# Tuning a nanobody against a DUF5130 family protein

The target is a DUF5130 family protein from Actinospica.

Target sequence: MAPGEATVIESAQIQRAIKIAEKRTGLNWSVFVGDLGAEPRAEALARHGALGPAAAESVLLAVDPAKHRLEIVTGSRARKRLDDRSCALAAASMAGTFAVRDLDGGIARGILALVEHVRRG

Starting nanobody, numbered sequentially along the chain: QVQLVESGGGSVQAGGSLRLSCAASGRTSSIYAMAWFRQAPGKERENVAVINWGGGSTYYAESVKGRFTISRDNAKNTVYLQMNSLKPEDTAVYYCAALLEITSRLRDPALYAYWGQGTQVTVSS

Here is the predicted structure of the unmutated complex.
Amino acid sequence: MAPGEATVIESAQIQRAIKIAEKRTGLNWSVFVGDLGAEPRAEALARHGALGPAAAESVLLAVDPAKHRLEIVTGSRARKRLDDRSCALAAASMAGTFAVRDLDGGIARGILALVEHVRRG
Amino acid sequence: QVQLVESGGGSVQAGGSLRLSCAASGRTSSIYAMAWFRQAPGKERENVAVINWGGGSTYYAESVKGRFTISRDNAKNTVYLQMNSLKPEDTAVYYCAALLEITSRLRDPALYAYWGQGTQVTVSS
Repeated sequence: MAPGEATVIESAQIQRAIKIAEKRTGLNWSVFVGDLGAEPRAEALARHGALGPAAAESVLLAVDPAKHRLEIVTGSRARKRLDDRSCALAAASMAGTFAVRDLDGGIARGILALVEHVRRG
Repeated sequence: QVQLVESGGGSVQAGGSLRLSCAASGRTSSIYAMAWFRQAPGKERENVAVINWGGGSTYYAESVKGRFTISRDNAKNTVYLQMNSLKPEDTAVYYCAALLEITSRLRDPALYAYWGQGTQVTVSS
């Protein structure tokens, strides 16, 4: 069983990072780990939209570990505080960790790095 | 896409029991949590119970602790709500819902992307 292909649904590291991020920023943070299909950006956008009324203030990290794909989607209000350049830099840093056996830690560190770039409104 | 179908609702006398089922189909491999919510007439929809899909950890509203049990059948992608010692206050439409993202807000209905159509539970005095 290859590392990083297992679901991380019960990951304590990711859950802790999300709680820290929500407390520090007031934004909603969520992570999807799984198959993003052939069009990962479109899939990530659809999943972000499906977050319902909270989507505008939400940051979604969508990770496809088997295909080494990562998408970060910010809602319309979240984007005013966390710009696309910061998300792109975090995504590039996180992509560098997909070849190692610490996917949970990489995602958690990526979240915490993004938090440092969130403007206080 | 995920489809959710509830069953098992009905009418029962106070003190009785019912078991609700929610069958999930479609892209179910990425479900993080399943939950039961309920809504009585004129009231807001409220969380009743949550189960994490992978590890099976459970959470319950205080009003149902000790009386209701949420469980899952991994092979059937089905979640159950066993409701014992039912009270007239439990009367509501019960909804199954699926959450596909890891989040700390497991009880917030706004974060659940997929919902069943609901099943009526009525508890008579």

All structures and outcomes described here are computed predictions, and none is an experimental measurement.

## CDR3 beside the target's strands and A50 helix

The first step, S57→R/A113→L, leaves predicted binding about where it was. Position 57, in CDR2, makes no lasting contact as either serine or arginine. In CDR3, leucine 113 rests against target A50, which alanine only grazed, while the binder's G55 loses a backbone hydrogen bond to target E10. The starting design remains the reference, the best design so far and the basis for the next step.

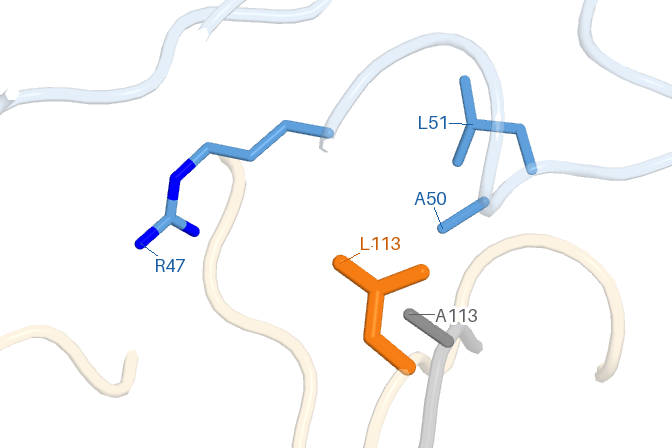
A113→L near target R47, A50 and L51, with the old side chain in gray, the new one in orange and target residues in blue. Here and below, any dashes link polar atoms that lie close in one sampled model; the text follows the consensus of the predictions, so the two can differ.

E101→L is predicted to improve binding greatly. The glutamate in CDR3 lay against target strand residues S30 and V31, whereas leucine settles on the aromatic ring of F32. This greasy surface probably suits a hydrocarbon better than a carboxylate, which is costly to strip of water.

Elsewhere, binder R27 is no longer close to the like-charged target R47, which may also help, and the binder's Y32 and G55 lose their contacts with target I9 and E10. This design becomes the reference.

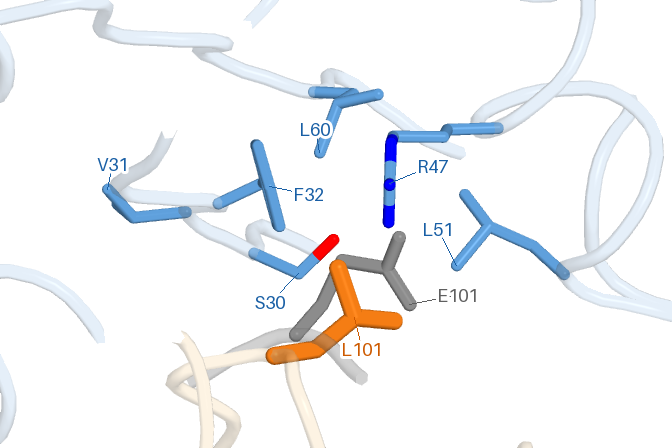
E101→L among target S30, V31, F32, R47, L51 and L60.

## Position 102 and its neighbors

L101→K/I102→M is strongly disfavored by the calculation. In the reference, binder I102 nestles against target S11, I14 and V31, and its backbone hydrogen-bonds to that of V31. The variant has no reliable binding pose, so its contacts cannot be read. A charge beside target F32 and a more flexible side chain at 102 are both plausible costs, and the pair is discarded.

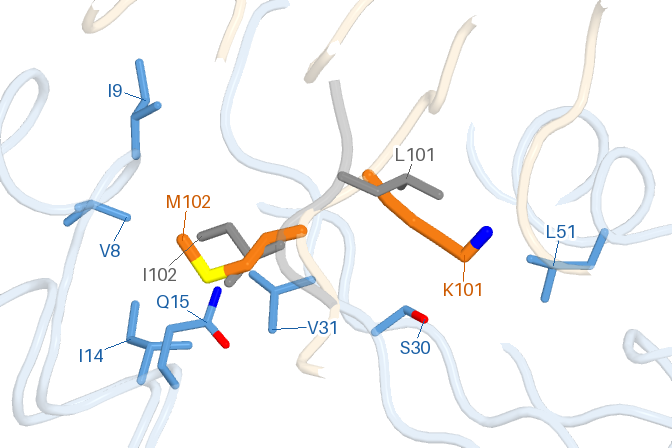
L101→K/I102→M with target I9, I14, Q15, S30 and V31.

Y32→F/I102→P is expected to reduce affinity sharply. The binder's Y32, in CDR1, hydrogen-bonds to target S11 and Q15, and phenylalanine lacks its hydroxyl. Proline has no backbone NH and restricts the loop, which could disrupt the pairing with target V31. The complex is too uncertain to show which matters more, and neither mutation is kept.

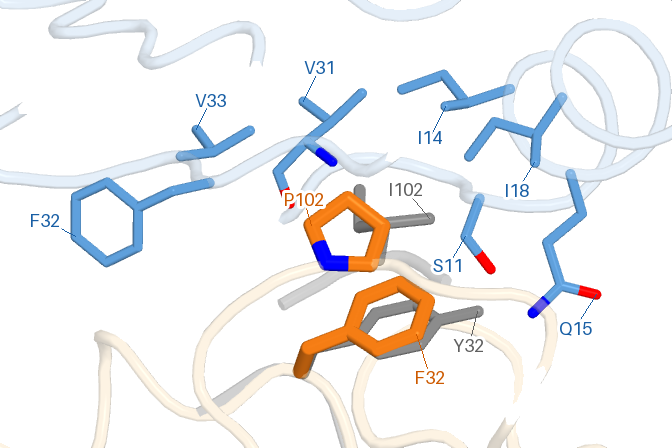
Y32→F/I102→P laid onto the reference pose, near target S11, I14, Q15, I18 and V31.

## Further along CDR3

With R105→Q/A110→V, predicted affinity is essentially unchanged. Arginine 105 leaned on target N28, while glutamine just brushes E22. Valine 110 skims target A50, L51 and G52, where alanine skimmed only A50, and binder Y32 now also rests on target Q15. These small shifts bring no net gain, so the reference stands.

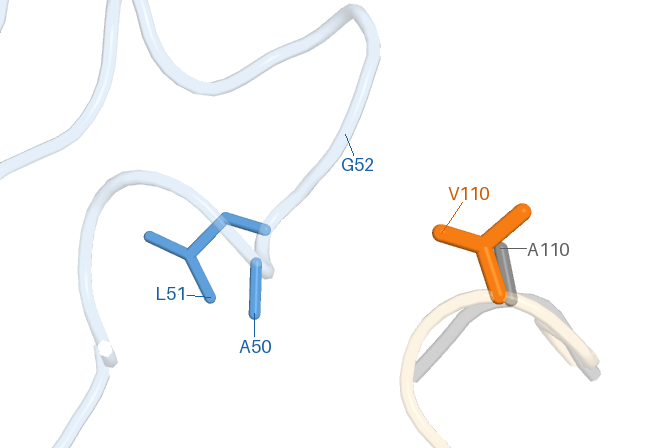
A110→V beside target A50, L51 and G52.

The calculation is similarly indifferent to S104→T. Both side chains offer a hydroxyl, and both hydrogen-bond to E22 on a target helix. Threonine adds contact with target I18 and K19, apparently to little effect, and serine stays.

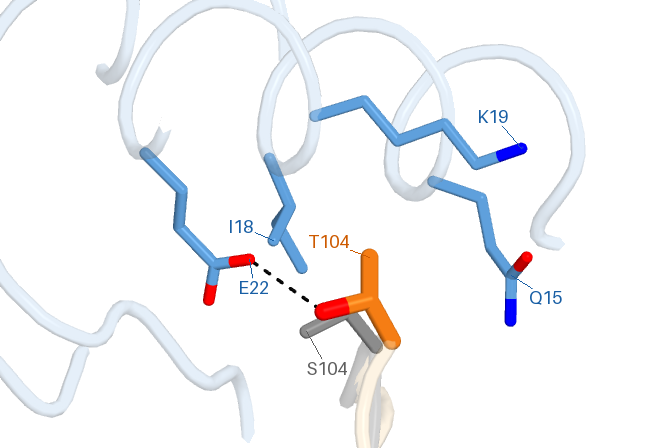
S104→T facing target Q15, I18, K19 and E22.

R105→L is predicted to impair binding. Leucine lies against target N28 as arginine did, and binder T103 even gains a hydrogen bond to target S30, so the contacts do not explain the decline. Since glutamine was tolerated alongside A110→V, the site may need polarity more than positive charge. Arginine is retained.

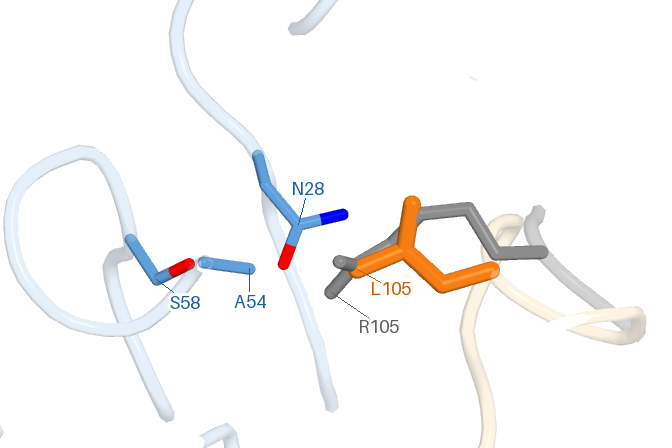
R105→L with target N28, A54 and S58.

## Around target F32, V31 and N28

The calculation disfavors Y32→V/L101→F. Valine 32 touches target I9 but gives up the tyrosine's hydrogen bonds to S11 and Q15. Phenylalanine 101 sits against target R47, L51 and L60 instead of F32, and binder G55 regains its bond to target E10. Either the missing polar contacts or the ring's different seat could be responsible. The reference is unchanged.

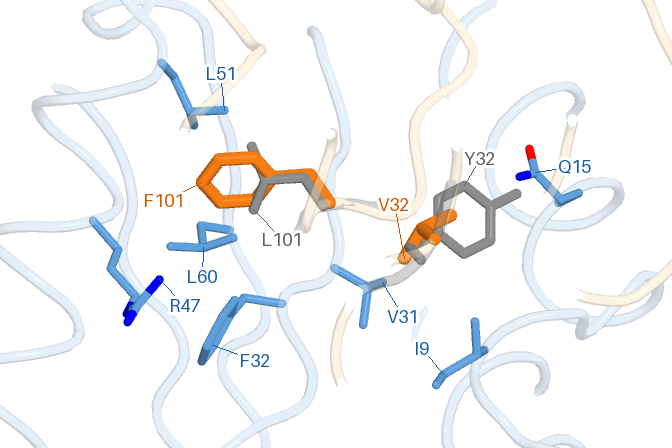
Y32→V/L101→F with target I9, Q15, F32, R47, L51 and L60.

For L101→K/I102→Y, the predicted loss of affinity is large, and no dependable pose emerges. The pair replaces the leucine on target F32 with a charge, and the compact isoleucine against I14 and V31 with a bulky ring. Lysine 101 has now appeared in two poor variants, but never alone, so its share is unknown. Both mutations are dropped.

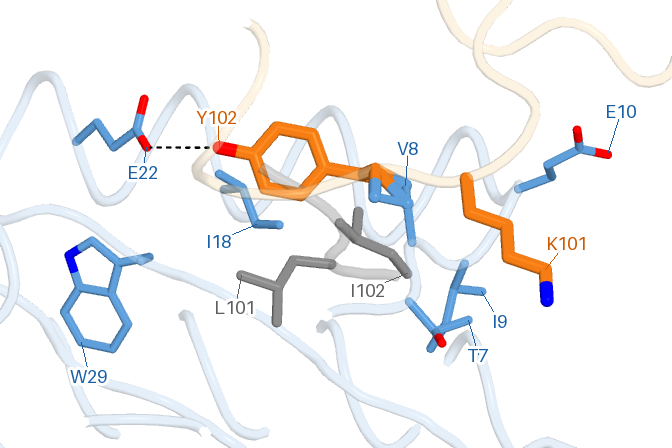
L101→K/I102→Y with target V8, I9, I18, E22 and W29.

I102→E is predicted to impair binding severely, leaving the nanobody without a well-defined placement. Here a single mutation is responsible. The likely reason is that it puts a carboxylate between target I14 and V31, whose hydrocarbon side chains cannot compensate a buried charge. Isoleucine stays.

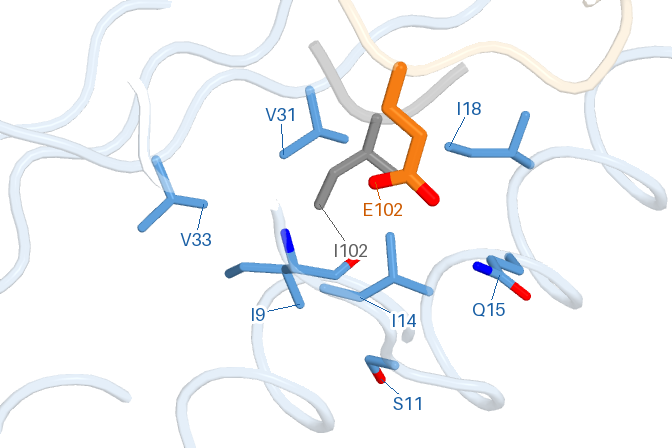
I102→E among target S11, I14, Q15, I18 and V31.

A steep drop in affinity is also expected from R105→Y, which is not kept. Arginine's contact with target N28 gives way to a complex that cannot be modelled with confidence. Taken with the glutamine and leucine variants, this suggests that the position prefers a flexible polar chain to a greasy or rigid one.

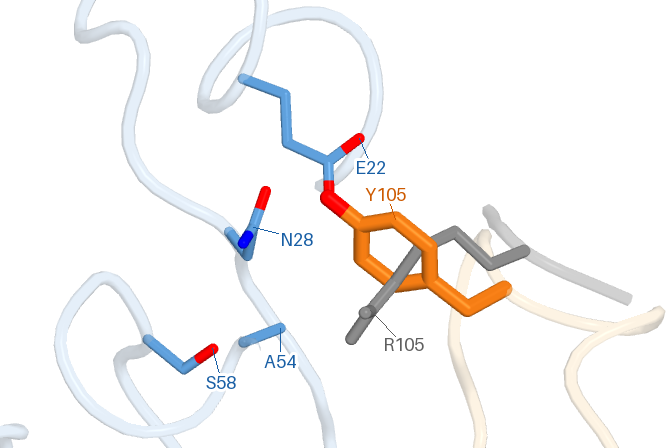
R105→Y near target E22, N28, A54 and S58.

I102→L is expected to reduce affinity. Leucine preserves the packing on target I14 and V31 and the backbone bond to V31, but loses touch with S11. Binder Y32 trades its hydrogen bond to target Q15 for one to the V33 backbone, and binder L101 gains contact with target S30.

The two side chains are isomers, so shape seems to matter as well as hydrophobicity. Isoleucine branches next to the backbone, which may suit both this hollow and an extended, strand-like conformation. It remains in the reference.

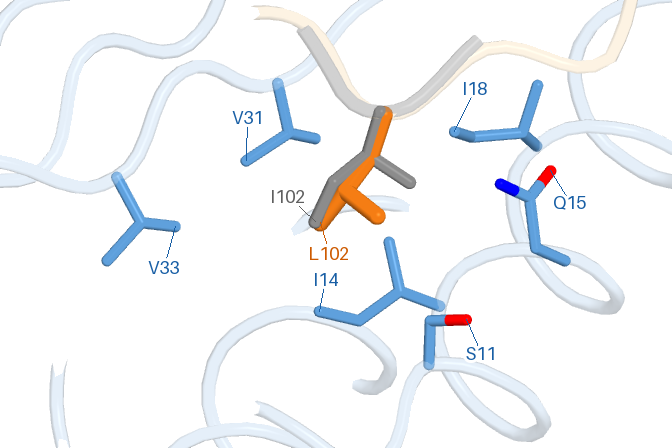
I102→L with target S11, I14, Q15, I18, V31 and V33.

## CDR3 between the target's helices

L100→E/L111→Y is predicted to improve binding. Leucine 100 made only glancing contact with target V31 and F32, whereas glutamate lies against F32 and forms a salt bridge with R47. Tyrosine 111 rests on target L51 as leucine did, and binder L101 adds contact with target S30.

The salt bridge is an appealing explanation, although neither mutation is tested alone. Glutamate was disfavored at 101 and 102, and the difference at 100 may be that it reaches a positive partner. The pair enters the reference.

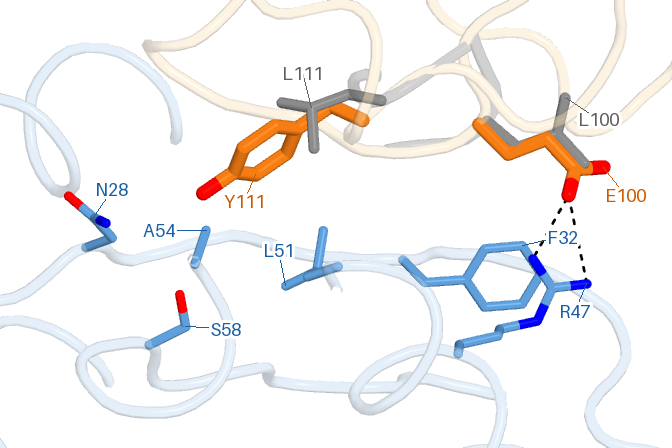
L100→E/L111→Y with target F32, R47 and L51.

The calculation strongly disfavors E100→V/T103→Y and yields no trustworthy pose. Valine cannot make the salt bridge to target R47. Tyrosine adds a large ring where threonine lightly touched target I18, W29 and S30. Because the earlier reference held a pose with leucine at 100, crowding at 103 is a reasonable suspect, though unproven. Neither mutation is carried forward.

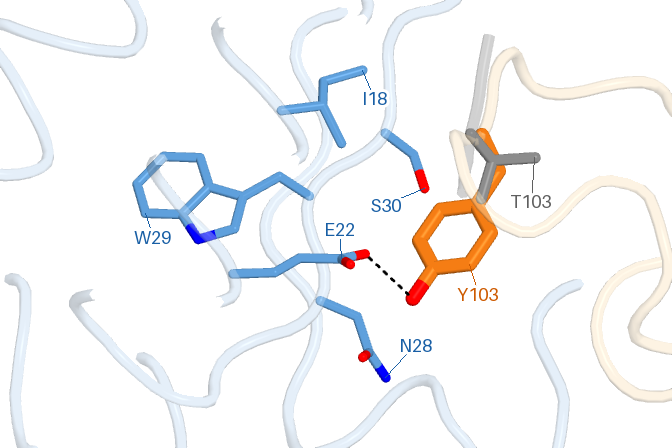
T103→Y near target I18, E22, N28, W29 and S30.

## CDR2 and target Q15

N52→K/L99→A is expected to enhance affinity. Asparagine 52, in CDR2, scarcely reached target Q15, but the longer lysine hydrogen-bonds to it. Position 99, in CDR3, has no lasting target contact before or after, so any effect there would be indirect, perhaps through loop shape.

Binder R105 and A110 now pack against target N28 and L51 respectively, while binder S30 leaves target F32. The credit cannot be divided between the two mutations, and both join the reference.

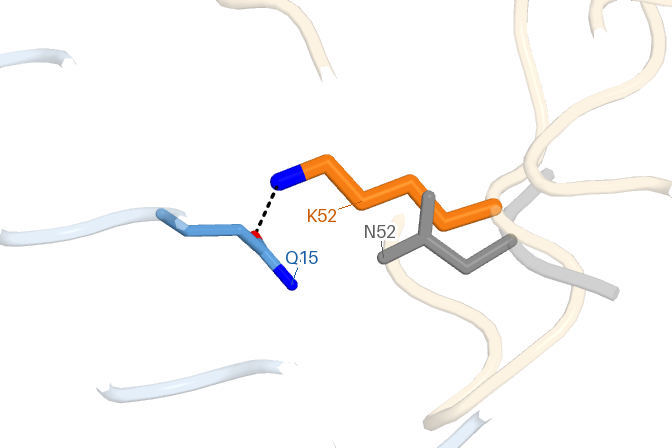
N52→K beside target Q15.

## The assembled interface

The best design overall carries N52→K/L99→A/L100→E/E101→L/L111→Y. It has a confidently modelled interface and is predicted to bind far better than the starting nanobody.

Final sequence: QVQLVESGGGSVQAGGSLRLSCAASGRTSSIYAMAWFRQAPGKERENVAVIKWGGGSTYYAESVKGRFTISRDNAKNTVYLQMNSLKPEDTAVYYCAAAELITSRLRDPAYYAYWGQGTQVTVSS

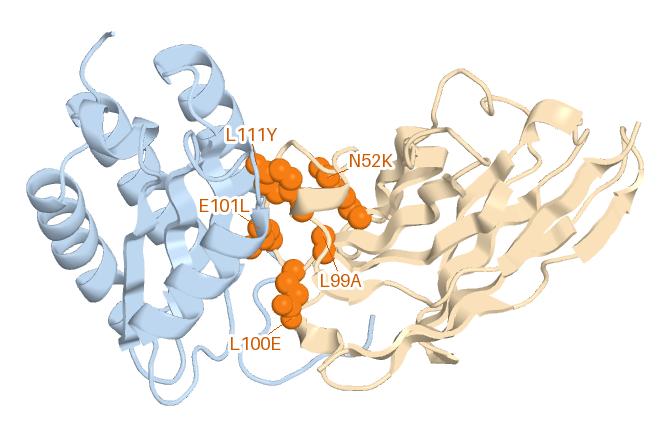
The final complex, with the target in pale blue, the binder in pale orange and side chains that differ from the start as orange spheres.

## What this target wants

The predictions favor a hydrophobic center in CDR3. Binder L101 covers target S30 and F32, and introducing it gives the largest predicted gain. Binder I102 fits against target I14, I18 and V31 while pairing with the V31 backbone, and no replacement tried matches it, even leucine.

Around this center, the favored design matches polar side chains to specific partners. Binder E100 forms a salt bridge with target R47, and the hydroxyl of binder S104 bonds to target E22, a role threonine also fills. Binder R105 bridges to target E22 and hydrogen-bonds to N28. From the other loops, binder Y32 and K52 hydrogen-bond to target Q15, and binder R27 pairs with target D35. Binder A110 and Y111 supply nonpolar contact with target L51.

The calculations argue against glutamate at binder positions 101 and 102, and against leucine or tyrosine at 105. Lysine or phenylalanine at 101, replacements for Y32, and tyrosine at 103 also call for caution, though each appears only in disfavored pairs. Extra bulk at 104, 110 or 113 brings no predicted benefit in the variants tried.